# Swapping side chains in a minibinder for a DoxX family protein

The target is a DoxX family protein from Hydrotalea.

Target sequence: MTVLYVAAGINHFLQPRIYIKIMPFYFPAKKFLNIAAGIAEITLGIALYFDETRYWAAWIIMAMLTSFFPVHIHMQQLAPFKMGKFTITKQLAFIRTLLQFVLIYWAYTFTR

Starting minibinder: GPPPQPPAAAALEEILVPLMIYAVVMDPRYEEREERGELSEEEREEEEYLLSIGYFAIFIAMN

This is the structural model for those sequences.
């Protein structure tokens, strides 16, 4: 789980446009939110690795993933759209929203 | 050290992360080569396919 979150977090800085594109119009300071999310994902991913911080990192990750649901809803409304060379359909956006629950459960297993 | 992950979770990281890295690294290089006309039709189709797979991995993993 650590590698996935660190890699995803780093991408917020390498490809910021794809993250800003999917943010709802009512999000303030989209560039700042993108940077904050990237930093959070990197730090929480690392924190999952160590026994001393894993429990709290897992709970904070679950809260963070839950807070991302408005972005996933916006992707559902925006679809179809292109992400680089790949086209996101409404079906894929819906499936990705369902996957968010799986990711929350996966983080929960790190509290156990 | 971290607790062991289920095999499916480990496979997810082992497959998605390299594909994500490919898209991030190769997309700018692809755009430069295409602008200079350095790609044949076959090379363009192959690279767009590989890039699309990489962006799919990003979509799955992105938060």

Every structure and outcome here is a computed prediction, with no laboratory measurement of affinity behind it.

## The second helix and the loop after it

Step 1. What does M62I do in the binder's C-terminal loop?

Prediction: Affinity decreases relative to the template, meaning the best design so far, here the starting sequence. Isoleucine is hydrophobic like methionine, but shorter and branched near the backbone. Neither design has a reliable placement on the target, so contacts cannot explain the drop. Met62 stays.

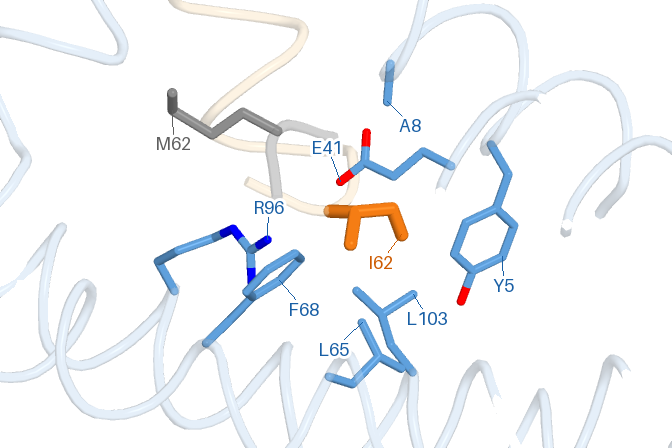
M62I near target residues including Leu65, Phe68 and Arg96, with the old side chain gray, the new one orange and the target's residues blue. These views use one predicted model apiece and draw its polar contacts as dashes; the discussion ignores those that don't recur across predictions.

Step 2. How does S52E, which adds a negative charge to the binder's second helix, compare?

Prediction: It scores about level with the template. The model can now place the binder, with Glu52 lying against the target's Lys85 and Phe86. A carboxylate could suit a neighboring lysine, but the contact is only packing, with no salt bridge. The swap is not carried forward.

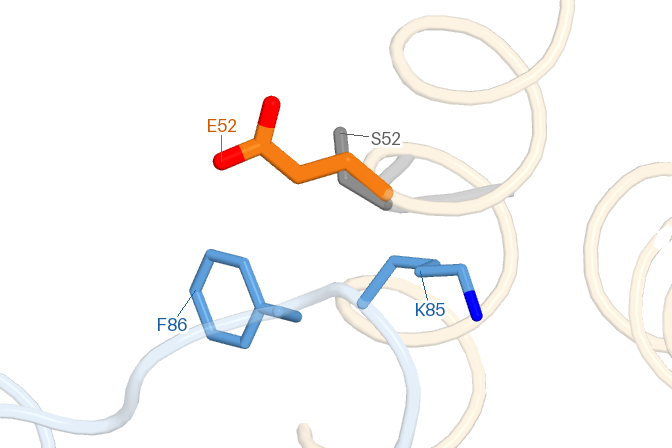
S52E beside the target's Lys85 and Phe86.

Step 3. What about glutamate one position earlier, L51E?

Prediction: This swap is expected to weaken binding. It trades a hydrophobic side chain for a charged one, but the binder's position is uncertain both before and after, leaving the cause open. The template keeps Leu51.

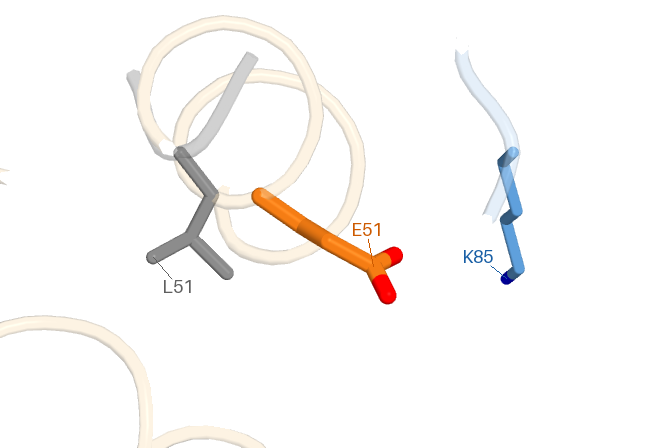
L51E with the target's Lys85.

Step 4. What follows from F56L, which replaces a ring in the same helix with a smaller aliphatic group?

Prediction: Affinity is essentially unchanged. Unlike the template, the variant takes up a defined position, where Leu56 touches the target's Phe86 and Leu92. These are chemically suitable partners, yet they bring no clear advantage, and Phe56 remains.

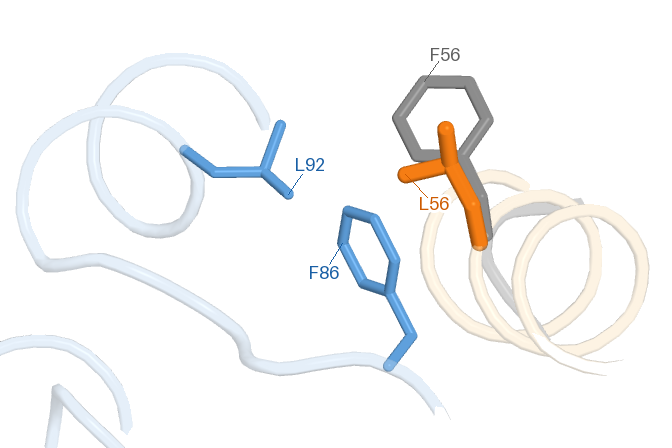
F56L next to the target's Phe86 and Leu92.

Step 5. How does a similar swap, F59I, fare one turn farther along?

Prediction: The variant scores below the template. Isoleucine keeps the hydrophobic character and gives up the broad, flat ring. That shape may matter, though neither model is dependable enough to show why. Phe59 is retained.

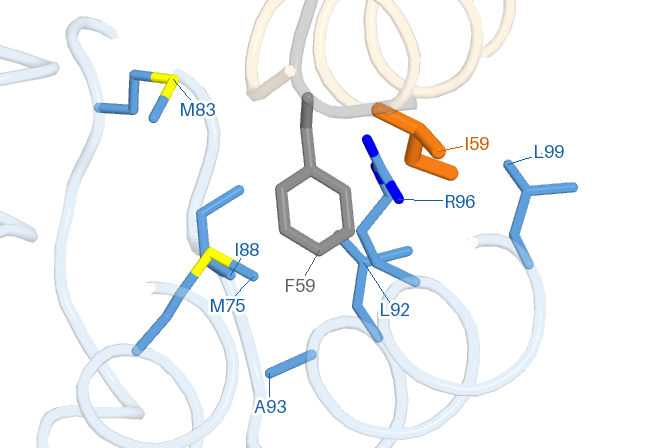
F59I among target residues including Met75, Met83, Ile88 and Leu92.

## The N-terminal loop and the end of the second helix

Step 6. What happens with P2Y, near the binder's N-terminus?

Prediction: Affinity increases. With Pro2, the binder has no settled place on the target. With Tyr2 it does, and the tyrosine rests against the target's Leu48, Tyr49, Arg54 and Phe110 while hydrogen bonding to the backbone of the target's Met1 and Thr2. Tyrosine probably suits this spot because it combines a ring for the largely hydrophobic surface with a hydroxyl for polar atoms nearby. This design becomes the template.

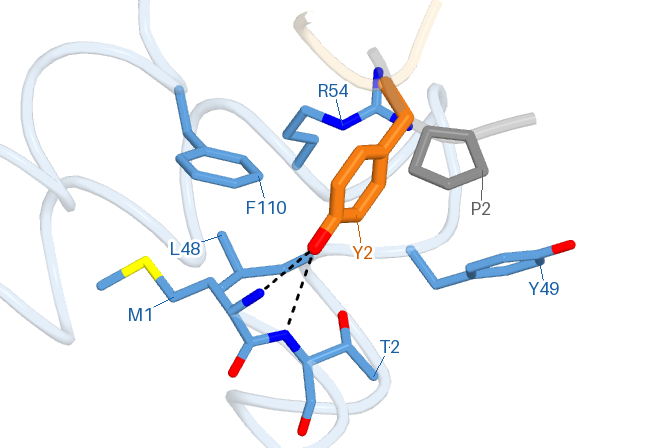
P2Y with the target's Met1, Thr2, Leu48, Tyr49, Arg54 and Phe110.

Step 7. What is the effect of I60E, at the end of the binder's second helix?

Prediction: The swap is expected to weaken binding greatly. In the template, the backbone of Ile60 hydrogen bonds to the target's Arg96. Glutamate might seem a natural partner for arginine, but the variant can no longer be placed with confidence. A backbone bond does not itself require isoleucine, so the loss may come from putting a charge in otherwise hydrophobic surroundings. Ile60 stays.

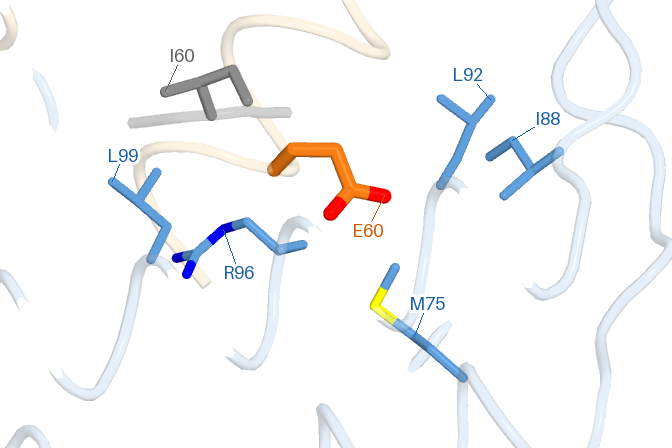
I60E near target residues including Leu92, Arg96 and Leu99.

Step 8. And a positive charge next door, F59R?

Prediction: This scores far below the template. The binder's Phe59 nestles among the target's Met75, Met83, Ile88, Leu92 and Arg96, and its backbone also bonds to Arg96. With Arg59, no convincing complex forms. A charge is probably costly among so many nonpolar groups, especially beside another arginine. Since isoleucine also lost ground here, the site seems to favor the ring as well as hydrophobicity. Phe59 is kept.

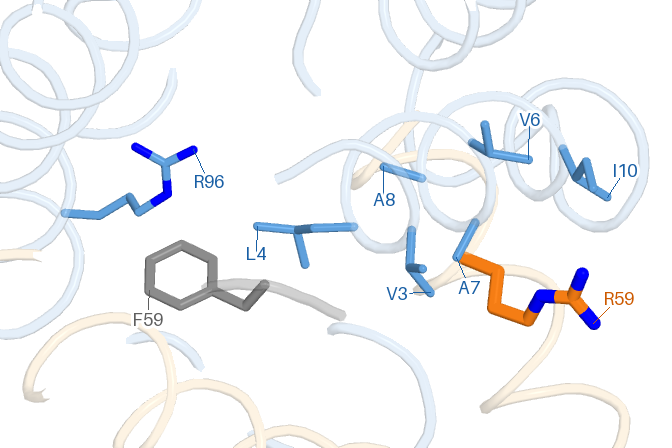
F59R, with the variant laid onto the template's pose, shown with target residues including Val3, Leu4, Ala7 and Arg96.

Step 9. What does Y2N, a smaller polar residue in the binder's N-terminal loop, bring?

Prediction: Affinity decreases. Tyr2 bonds to the backbone of the target's Met1 and Thr2 and covers Leu48, Tyr49, Arg54 and Phe110, whereas Asn2 leaves the binder's placement in doubt. Asparagine can form hydrogen bonds too, so the comparison suggests that tyrosine's reach and aromatic surface matter. Proline lacks both as well. Tyr2 remains in the template.

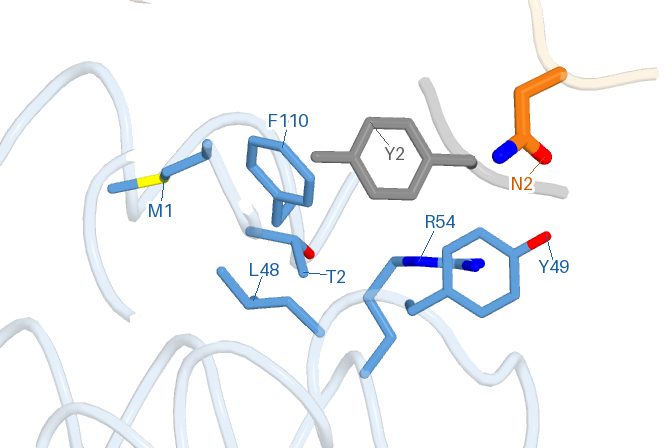
Y2N, with the variant superposed on the template's pose, near the target's Leu48, Tyr49, Arg54 and Phe110.

## The C-terminal loop

Step 10. How does M62K, which keeps a long, unbranched side chain, turn out?

Prediction: Affinity falls steeply. The binder's Met62 lies against the target's Ile18, Tyr19, Ile22 and Met83, with a backbone hydrogen bond to Arg96. The lysine variant has no trustworthy binding arrangement. Lysine resembles methionine in shape, but its charged tip would find little compensation in this hydrophobic patch. The swap is dropped.

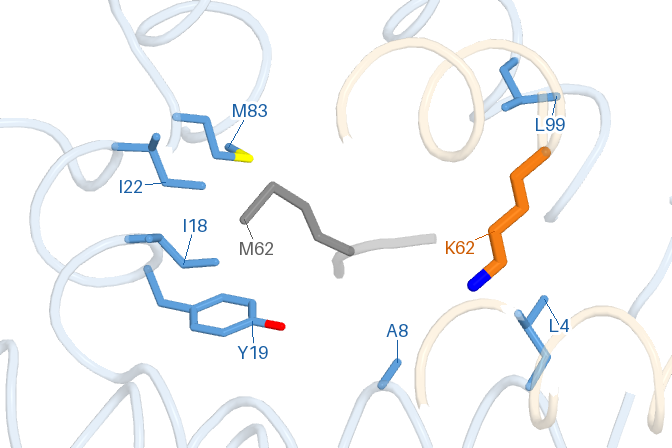
M62K, with the variant laid onto the template's pose, among target residues including Ile18, Tyr19, Ile22 and Met83.

Step 11. What about M62P, which stiffens the same loop?

Prediction: It scores well below the template. The model cannot settle on a complex, so nothing dependable replaces Met62's hydrophobic packing or its backbone bond to the target's Arg96. Proline has little reach and restricts the backbone. Taken together, the isoleucine, lysine and proline results suggest that this position prefers a long, flexible, uncharged side chain. Met62 stays.

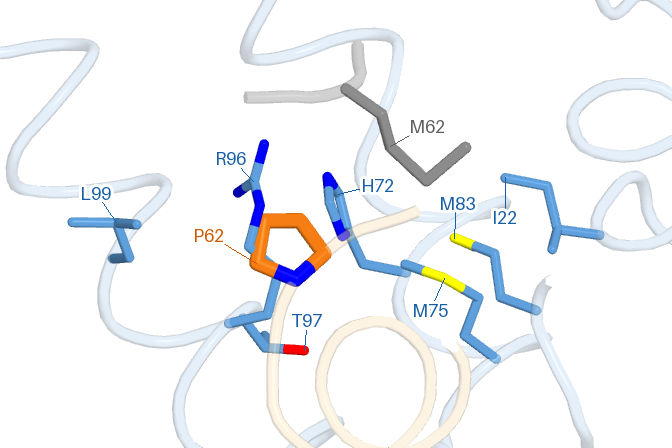
M62P, with the variant superposed on the template's pose, near target residues including Ile22, Met75, Met83 and Arg96.

Step 12. What does N63M do at the binder's C-terminus?

Prediction: The swap is expected to strengthen binding substantially. Asn63 touches the target's Phe68 and makes a backbone hydrogen bond to His12. Met63 keeps Phe68 and also reaches the target's Leu4, Tyr5, Glu41 and Leu65, while its backbone bonds to His72 and Gln100 instead. The longer nonpolar chain probably fills a mostly hydrophobic pocket that asparagine cannot.

Elsewhere, the binder's Gln5 stops packing against the target's Trp106, and the binder's Met20 loses contact with the target's Ala7. The gain apparently outweighs these losses, and the template now carries P2Y and N63M.

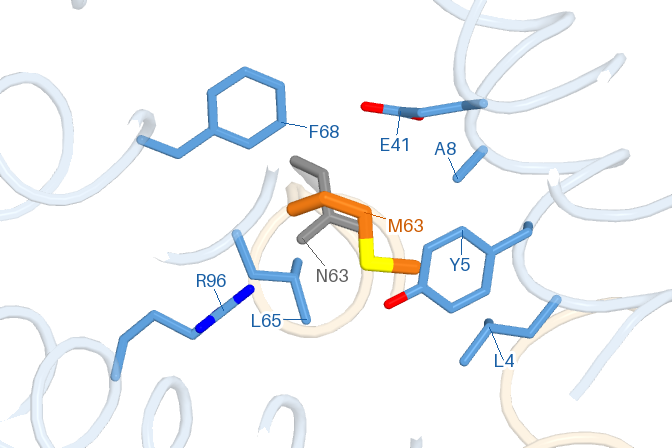
N63M among target residues including Leu4, Tyr5, Glu41, Leu65 and Phe68.

## Along both helices and their flanking loops

Step 13. How does Q5N, which shortens a side chain in the binder's N-terminal loop by one carbon, compare?

Prediction: Affinity decreases sharply. Gln5 hydrogen bonds to the target's Trp106 and leans on Phe110, but Asn5 only grazes Trp106. Both have an amide, so the likely problem is reach. At the binder's other end, Met63 also loses contact with the target's Glu41, hinting at a wider shift. Gln5 is retained.

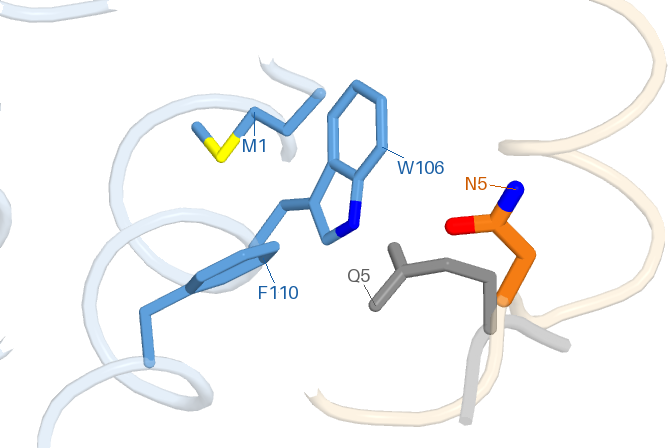
Q5N with the target's Met1, Trp106 and Phe110.

Step 14. What comes of I58L, an exchange of isomers in the binder's second helix?

Prediction: The variant scores far below the template. Ile58 only brushes the target's Asn11, Gln15, Ile18, Tyr19 and Met83, and Leu58 still brushes Asn11, Gln15 and Met83. That small local change hardly explains the drop. However, the binder's Met63 loses its packing with the target's Glu41 and its backbone bonds to His72 and Gln100. The branching at position 58 may therefore help position the C-terminal loop. Ile58 stays.

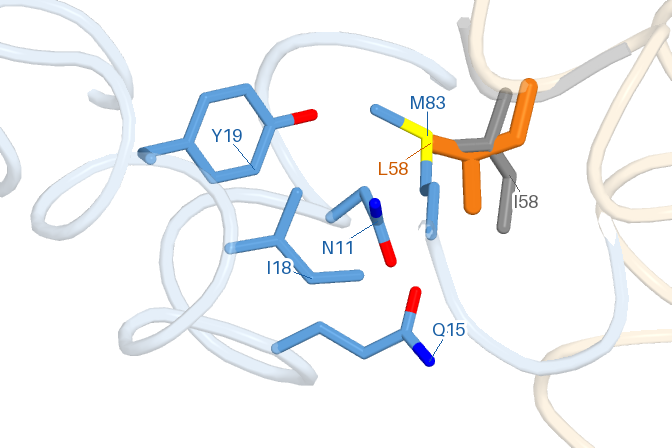
I58L near the target's Asn11, Gln15, Ile18, Tyr19 and Met83.

Step 15. What happens with I60K, a positive charge at the end of that helix?

Prediction: Binding is expected to weaken markedly. The backbone of Ile60 bonds to the target's Arg96, while the lysine variant has no reliable placement. Repulsion from Arg96 could contribute, but glutamate also fares badly here. The simpler inference is that position 60 favors a nonpolar side chain over either charge, and the template keeps isoleucine.

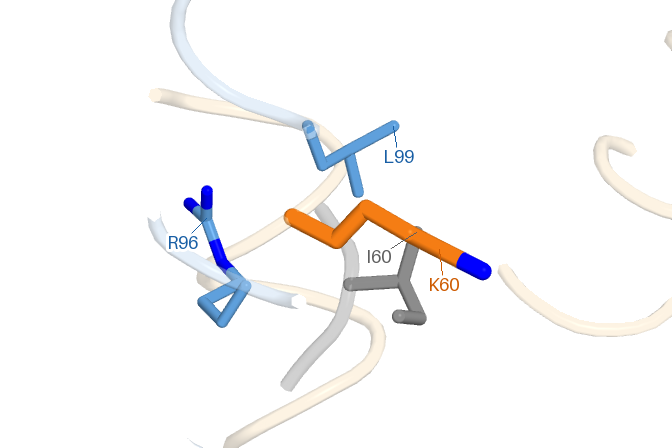
I60K beside the target's Arg96 and Leu99.

Step 16. How does A9F, which adds bulk to the binder's first helix, fare?

Prediction: Affinity increases. Ala9 touches only the target's Trp106, whereas Phe9 spreads across Val102, Tyr105 and Trp106. The ring plausibly covers hydrophobic and aromatic surface that a methyl group leaves bare. Farther along the helix, the binder's Leu16 gains contact with the target's Leu4, and the binder's Met20 with the target's Ala8, so the whole helix may sit more snugly. A9F joins the template.

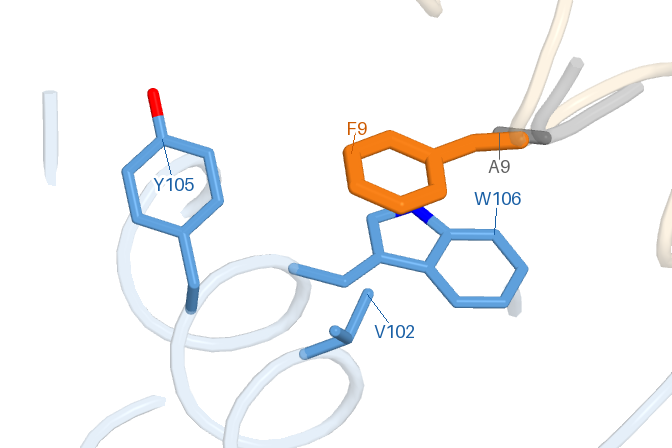
A9F with the target's Val102, Tyr105 and Trp106.

Step 17. With Phe9 in place, what does M63N, a return to the original C-terminal residue, do?

Prediction: It scores much lower than the template. Of Met63's packing partners on the target, Leu4, Tyr5, Glu41, Leu65 and Phe68, Asn63 keeps only Phe68. Its backbone bonds to His12 in place of His72 and Gln100. A new salt bridge between the binder's Asp27 and the target's Lys85 does not make up the difference. This mirrors step 12 and supports the inference that filling the pocket matters. Met63 stays.

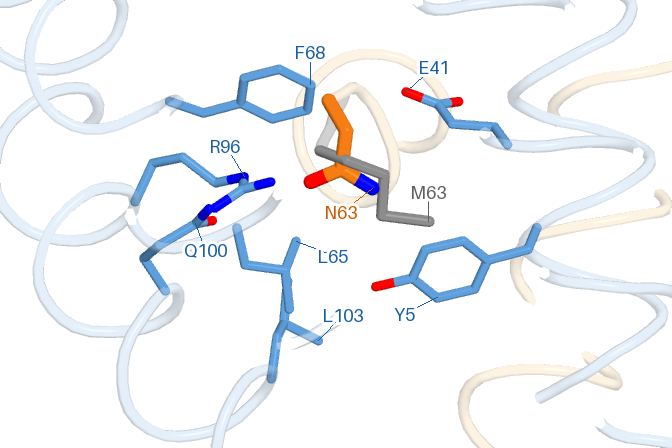
M63N among target residues including Tyr5, Glu41, Leu65, Phe68 and Gln100.

## The whole interface

The best design overall carries P2Y, A9F and N63M. It scores far above the starting design, and its interface is modelled with confidence.

Final sequence: GYPPQPPAFAALEEILVPLMIYAVVMDPRYEEREERGELSEEEREEEEYLLSIGYFAIFIAMM

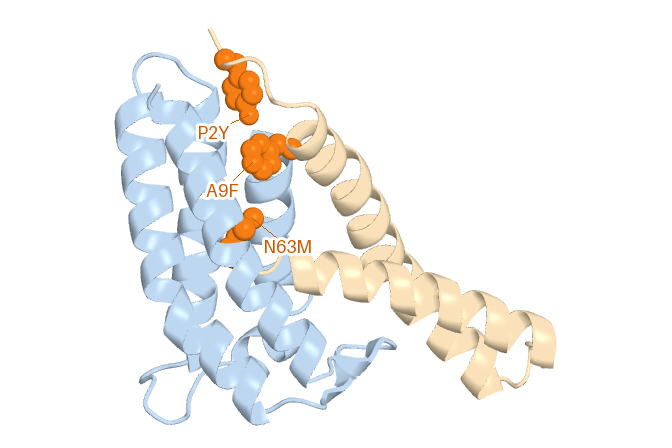
The final complex, with the target pale blue, the binder pale orange and the side chains that differ from the start as orange spheres.

The predictions favor a binder that holds this target with both ends of its chain. Near the N-terminus, they favor tyrosine at position 2, which combines packing on the target's Leu48, Tyr49 and Phe110 with hydrogen bonding to its backbone. Position 5 does best with glutamine's reach to the target's Trp106, and position 9 with a ring across the target's Val102, Tyr105 and Trp106.

Near the C-terminus, the predictions favor hydrophobic side chains of particular shapes: isoleucine at 58 and 60, phenylalanine at 59, and methionine at 62 and 63. The backbones of binder residues 59, 60 and 62 bond to the target's Arg96, while Met63 occupies the pocket by the target's Leu65 and Phe68. Binder positions 52 and 56 appear more tolerant, although each was tested only once, on the starting design.

The swaps to avoid, by these predictions, are charges at binder positions 59, 60 and 62, glutamate at 51, proline at 62, and the short asparagine at 2, 5 or 63. Even conservative exchanges such as I58L, F59I and M62I lower predicted affinity, so side-chain shape deserves as much attention as hydrophobicity.